# Substitutions in a minibinder against a Syntrophaceae carrier domain

The target is a carrier domain-containing protein from Syntrophaceae, modelled with this sequence: MNETILTTIKGGIMDLFPDVGKIPITPQMRLGDIPDYDSMAAVNLQVFLEERFPLKVSLDMLTEDMTLGELIEYIGRYVKNN

The starting design is a minibinder of 72 residues: PSELERVIASVEGNVAYFEREVADPGADKAKLAQQISILIDYIKKHYRKAGNKSPELLALLKKAEALLAKVQ

Computed backbone of the complex, before any changes:
């Protein structure tokens, strides 16, 4: 797992979702574990990711079941192949 | 910052992002329309929570509605 990507994602999640600080932010965390994760939360996360990484992320990927680890792996593969 | 201030700042960032995306001729307009529609519903919810009195949210709503019209 790329530690730079993890650090960036952790910081972004804490900024986007201030109430998440009450749970551990680990690779096993599901997006649905974020308090009040809804369609607007998914849009905010999508915008954050596309601004920080040279990649496109669909809303269909940012479901409640997606784990942080899976997201980091996706970003890592994309960044490595660019 | 207050909840309303956080919402306004977040919506400002979203509107700026979508202004850039809508201006890109290669952009996926159907994807943008979906995203912007979600944003519009979110702004309306918070505008109502603020007692229909936030000039910042009203201005941002009008911008988002104009952006939606450009991709429909």
């Amino acid at each position: 797992m790329n530690e730079t990507i993890l650090t960036t994602i952790k910081g972004g999640i804490m900024d986007l979702f201030p109430d998440v600080g009450k749970i551990p932010i680990t690779p096993q965390m599901r997006l649905g574990d974020i308090p009040d994760y809804d369609s607007m939360a998914a849009v905010n996360l999508q915008v954050f990711l596309e601004e920080r990484f040279p990649l496109k992320v669909s809303l269909d990927m940012l479901t409640e079941d997606m784990t942080l680890g899976e997201l980091i792996e996706y970003i890592g593969r994309y960044v490595k192949n660019n | 910052p207050s909840e309303l201030e956080r919402v306004i700042a977040s919506v400002e960032g979203n509107v700026a992002y979508f202004e850039r995306e809508v201006a890109d001729p290669g952009a996926d307009k159907a994807k943008l329309a979906q995203q912007i529609s979600i944003l519009i519903d979110y702004i309306k919810k918070h505008y109502r929570k603020a007692g229909n009195k936030s000039p910042e949210l009203l201005a941002l709503l009008k911008k988002a509605e104009a952006l939606l019209a450009k991709v429909q």

The site is largely helical. Target residues Met40, Val43 and Val47 form a hydrophobic strip, bordered by the polar Ser39, Asn44 and Gln46, with the acidic Glu50 and Glu51 at one end and Leu59 nearby. The starting binder meets it through Asn14 and Tyr17 on helix 1, and Lys31, Gln34, Gln35, Ile38, Leu39 and Tyr42 on helix 2.

All structures and effects on binding described here are computational predictions, not measurements.

## R6V and L39I

Together, R6V and L39I lower the predicted affinity relative to the starting design. The binder's Arg6, on helix 1, has no stable target contact, whereas its Leu39 rests against target Met40. The mutant cannot be placed reliably on the target. Isoleucine branches closer to the backbone and may fit the methionine less well, but either substitution could be responsible.

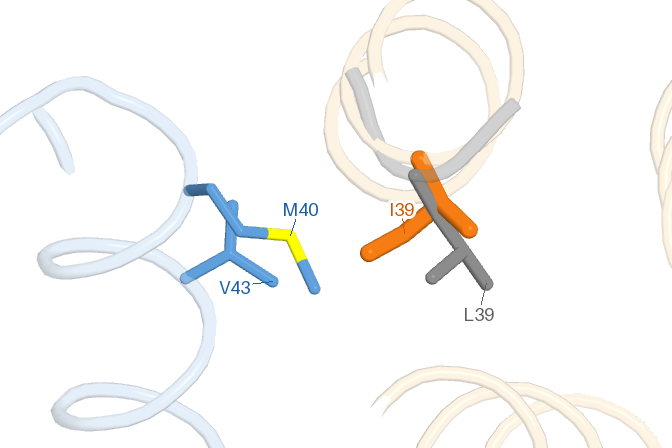
L39I, with the old side chain in gray, the new one in orange, and target Met40 and Val43 in blue. These views use one predicted model apiece and draw its polar contacts as dashes; the text goes by what most predictions agree on, which may be fewer bonds.

## Y17W

The binding prediction for Y17W is a loss. The binder's Tyr17 lies against target Val47 and Glu51, where the hydrophobic strip meets charged surface. Tryptophan yields no dependable model of the complex, possibly because its larger ring is hard to accommodate at this boundary.

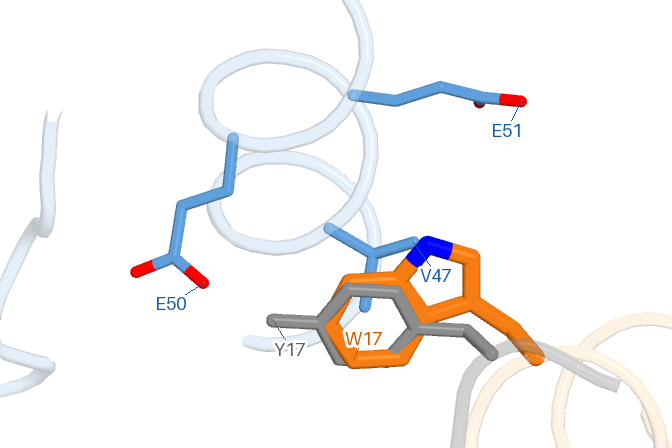
Y17W beside target Val47, Glu50 and Glu51.

## N14A

For N14A, predicted affinity shows a large decline from the best design so far. The binder's Asn14 forms a hydrogen bond with target Asn44, and with alanine the binding mode becomes uncertain. A methyl group can neither form that bond nor offer much packing in its place, which may explain the size of the loss.

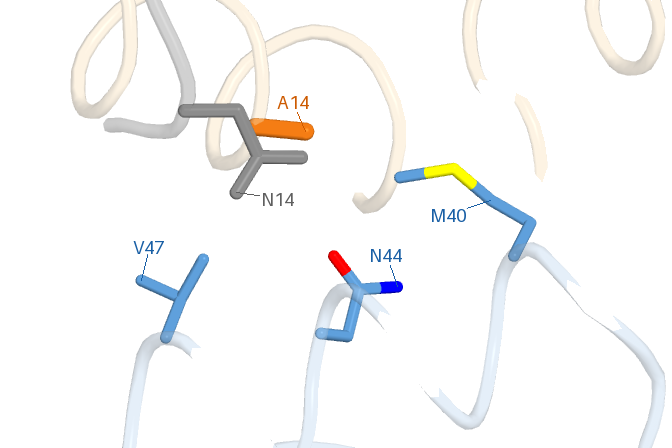
N14A with target Met40, Asn44 and Val47.

## I38P

With I38P, the binder is expected to bind far more weakly than the best design so far. Its Ile38 sits centrally, against target Ser39, Met40 and Val43, and the mutant has no convincing placement. Proline probably both sacrifices this packing and distorts helix 2, since it lacks the amide hydrogen needed for a helical hydrogen bond.

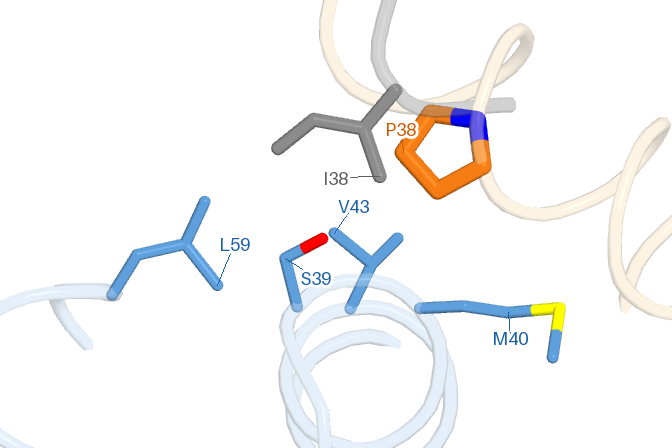
I38P with target Ser39, Met40, Val43 and Leu59.

## E21A and L39N

The E21A/L39N mutant, set against the best design so far, is predicted to be a roughly equivalent binder. Position 21 on binder helix 1 makes no lasting contact as glutamate or alanine, and Asn39 touches target Met40 as leucine did. This suggests that position 39 need not be strictly hydrophobic. Neither substitution is carried forward.

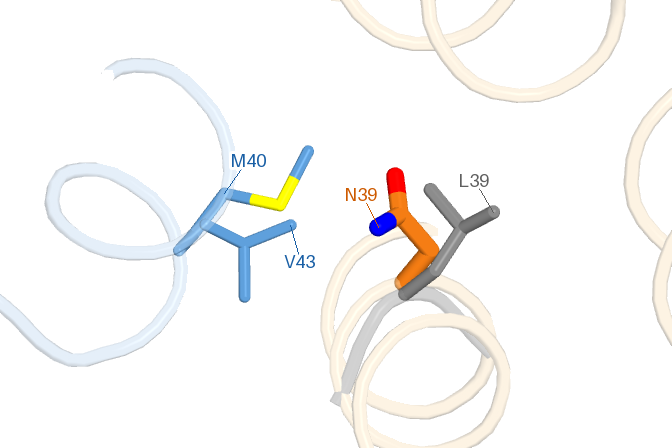
L39N beside target Met40 and Val43.

## R6E and K31P

In the R6E/K31P mutant, the modelled association with the target is far weaker than in the best design so far. The binder's Arg6 has no regular partner, but its Lys31 forms a salt bridge with target Glu50. No reliable complex emerges for the mutant. Proline removes the bridging charge and may disturb helix 2, while Glu6 makes the binder more negative toward an acidic site; their contributions cannot be separated.

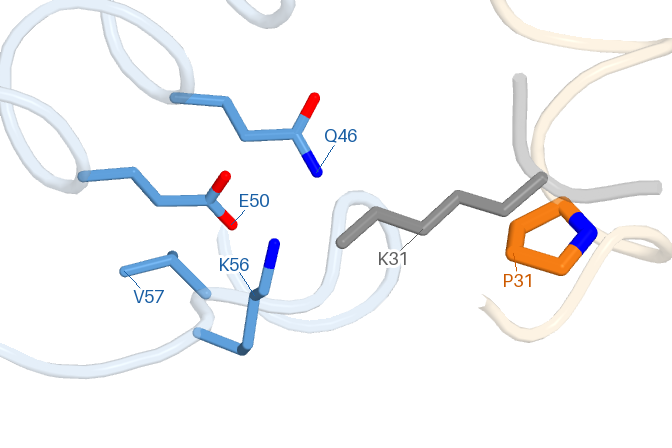
K31P with target Gln46, Glu50, Lys56 and Val57.

## R20W

The effect of R20W is to lower predicted affinity, so the starting design still stands. Arg20, on binder helix 1, only grazes target Glu51, yet tryptophan leaves the binder's placement in doubt. So slight a contact hardly explains the loss, although a positive charge may help at longer range.

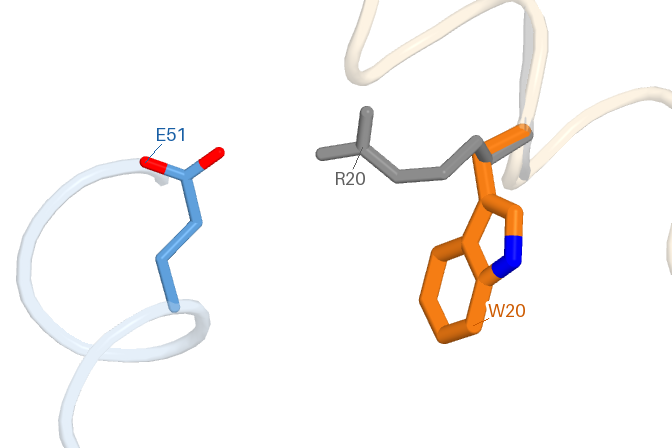
R20W near target Glu51, with the mutant superimposed on the earlier design's pose.

## A59E

The binding prediction for A59E is a gain, and this mutant becomes the best design so far. Position 59 lies on binder helix 3, where neither alanine nor glutamate holds a contact with the target. Contacts at this position therefore do not explain the improvement.

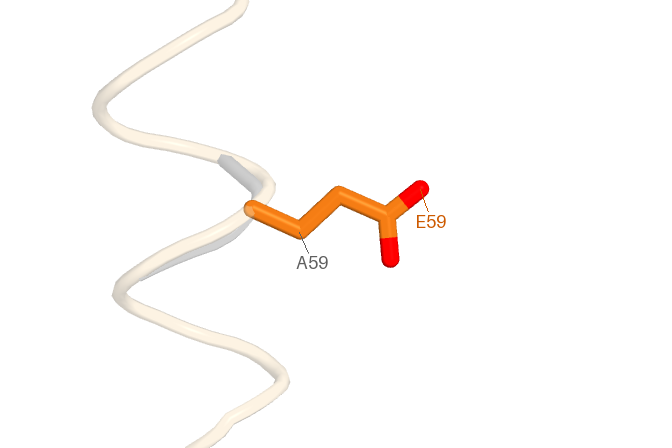
A59E, with the old binder superimposed on the new pose and no target residue close enough to draw.

## L58K

For L58K, computed affinity declines from that of the A59E design, and leucine is retained. Neither residue at this helix 3 position engages the target. Elsewhere, binder Asn14 gains a hydrogen bond to target Asn44, which is absent from the A59E model, and binder Arg20 gains a salt bridge to target Glu51. Meanwhile, binder Gln35 loses its packing against target Val43. Added polar contacts thus do not guarantee a better prediction.

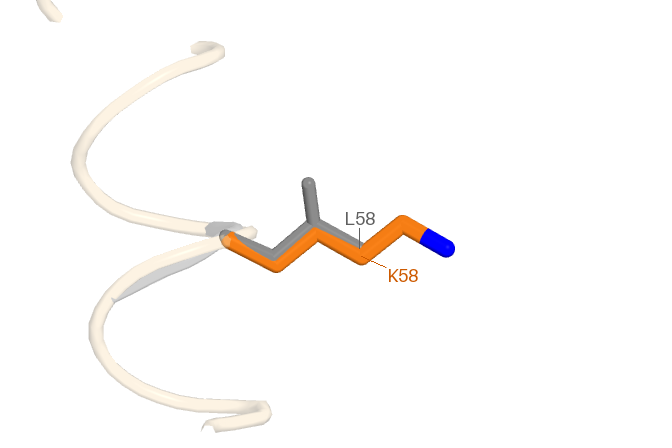
L58K, with the old binder superimposed on the new pose and no target residue within drawing range.

## Y17R

With Y17R, the binder is predicted to bind more strongly than the best design so far, and the substitution is kept alongside A59E. Arg17 lies against target Val47 as tyrosine did, and binder Asn14 recovers its hydrogen bond to target Asn44. Arginine plausibly suits this boundary because its aliphatic stem can cover the valine while its charge complements the nearby acidic surface, although it forms no salt bridge in this model.

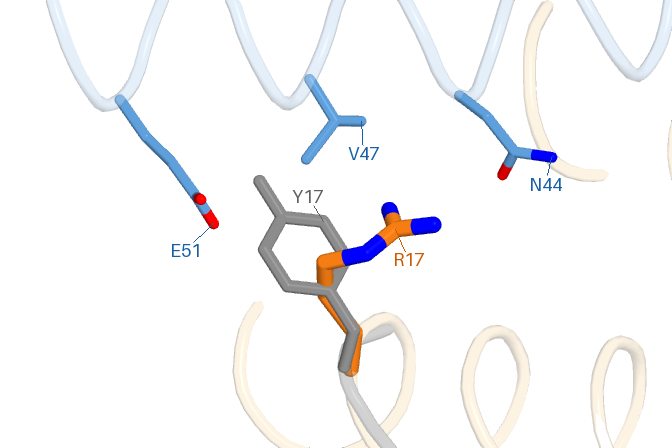
Y17R with target Asn44, Val47 and Glu51.

## N14F and E21M

The N14F/E21M mutant, set against the best design so far, is a far weaker predicted binder and is not kept. The binder's Asn14 touches target Met40 and hydrogen-bonds to Asn44; Phe14 contacts both but cannot form the bond. Binder position 21 remains unengaged, and Arg17 gains a salt bridge to target Glu51. The loss could reflect a hydrogen bond surrendered for too little packing, or an indirect effect of Met21.

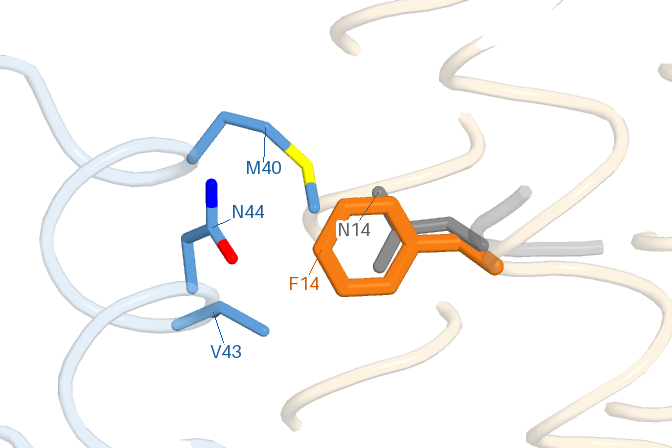
N14F with target Met40, Val43 and Asn44.

## Y42G

In the Y42G mutant, the computed interaction is far weaker than in the best design so far. The binder's Tyr42 leans on target Met40, and with glycine no trustworthy arrangement is found. Removing the ring probably uncovers the methionine, and glycine's flexibility may also loosen helix 2.

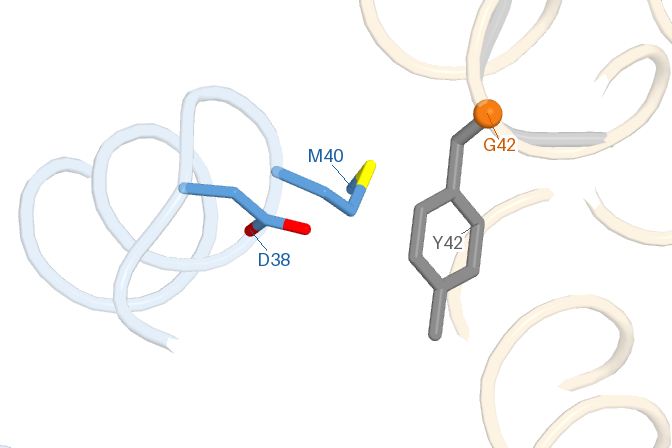
Y42G near target Asp38 and Met40, with the mutant superimposed on the earlier design's pose.

## N14L

Introducing N14L lowers the predicted affinity. The binder's Leu14 keeps the contact with target Met40 and reaches Val47, but no longer engages Asn44. Binder Arg17 again pairs with target Glu51. These additions apparently fail to repay the lost hydrogen bond, and asparagine stays.

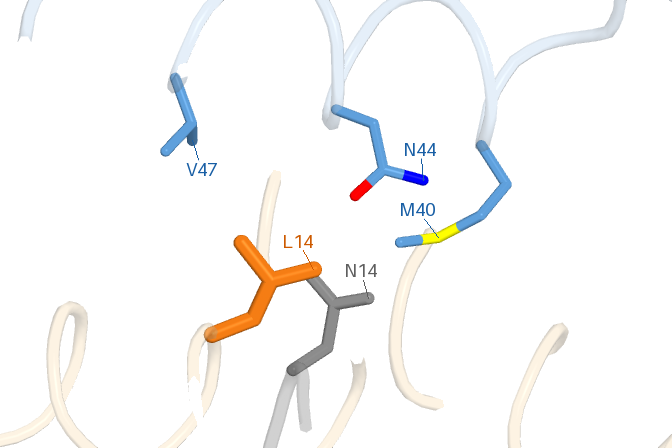
N14L with target Met40, Asn44 and Val47.

## G13K and E65K

The binding prediction for G13K with E65K is essentially no change. Binder positions 13, on helix 1, and 65, on helix 3, have no persistent target contact before or after. Positive charge without a partner seems to offer little, and neither lysine is kept.

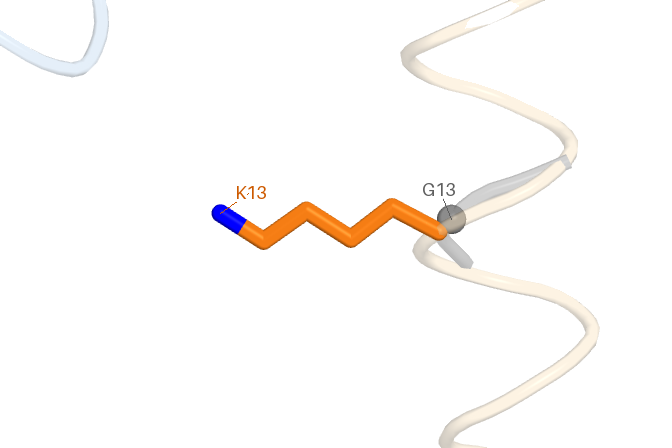
G13K, with no target residue close enough to draw.

## S10L and N14F

For S10L with N14F, predicted affinity improves over the best design so far, and both are carried forward. On binder helix 1, Ser10 only brushes target Asn44, while Leu10 lightly touches both Met40 and Asn44. Binder Phe14 gives up asparagine's hydrogen bond but spreads across target Met40, Val43, Asn44 and Val47, and binder Arg17 gains the salt bridge to target Glu51.

The same phenylalanine fares much worse alongside E21M, where it packs against neither valine although the salt bridge is present. Leu10, one helical turn away, may help seat the ring on the hydrophobic strip. Neither substitution is tested alone, so the gain belongs to the pair.

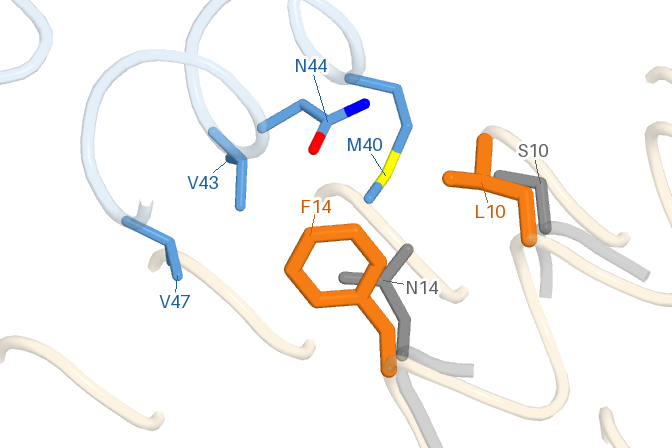
N14F and S10L with target Met40, Val43, Asn44 and Val47.

## R17T and K31R

In the R17T/K31R mutant, predicted binding is far weaker than in the best design so far, and the pair is discarded. The binder's short Thr17 loses both the packing against target Val47 and the salt bridge to Glu51, while binder Phe14 loses target Val43. Binder Arg31 preserves the bridge to target Glu50 but lies close to the target's positively charged Lys56. Lost contacts and charge repulsion may both contribute.

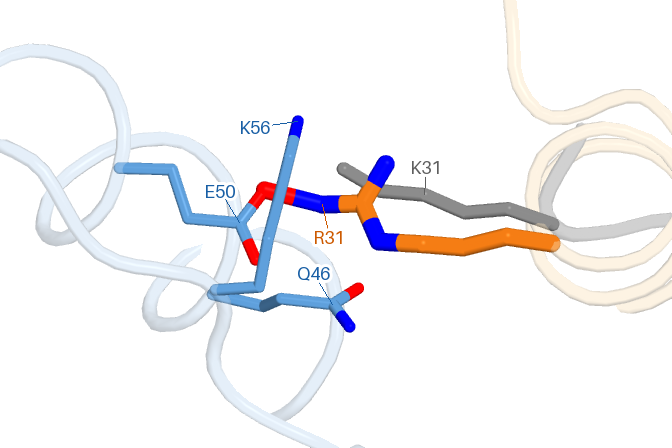
K31R with target Gln46, Glu50 and Lys56.

## The design carrying S10L, N14F, Y17R and A59E

The best design overall is predicted to bind far better than the starting one, and its interface is modelled with confidence. Its sequence is: PSELERVIALVEGFVARFEREVADPGADKAKLAQQISILIDYIKKHYRKAGNKSPELLELLKKAEALLAKVQ

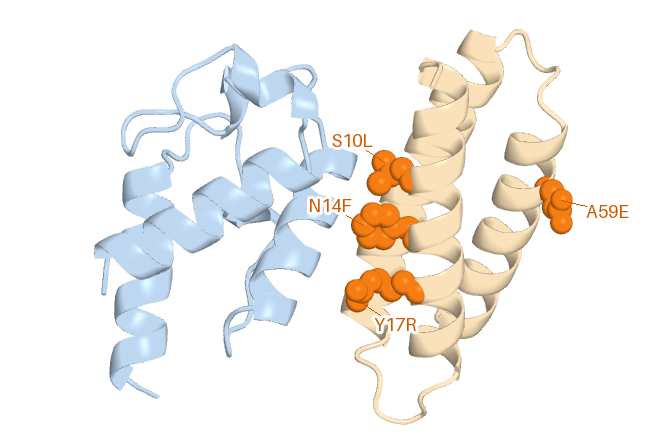
The final complex, with the target in pale blue, the binder in pale orange, and side chains that differ from the start as orange spheres.

## What this target wants from a binder

The predictions favor broad coverage of the target's hydrophobic strip, with positive charges placed at its acidic end. On binder helix 1, this means Phe14, accompanied by Leu10, lying across the strip, and a long, basic Arg17 spanning target Val47 and Glu51. Without Leu10, the hydrogen-bonding Asn14 fares best among the designs tried.

On binder helix 2, the favored arrangement has a hydrophobic Ile38 at the centre, an aromatic Tyr42 against target Met40, and Lys31 paired with target Glu50. Binder Gln34 contacts target Leu59, and binder Gln35 engages target Val43 and Gln46, though neither glutamine is varied. Binder position 39 can meet target Met40 as leucine or, with E21A, as asparagine. On helix 3, Leu58 and Glu59 are preferred for reasons the contacts leave unclear.

The predictions disfavor proline or glycine at the helix 2 contacts tested, small side chains at binder positions 14 and 17, and tryptophan at 17 or 20. They also suggest judging a substitution in context, since the same side chain can appear in both a gain and a large loss.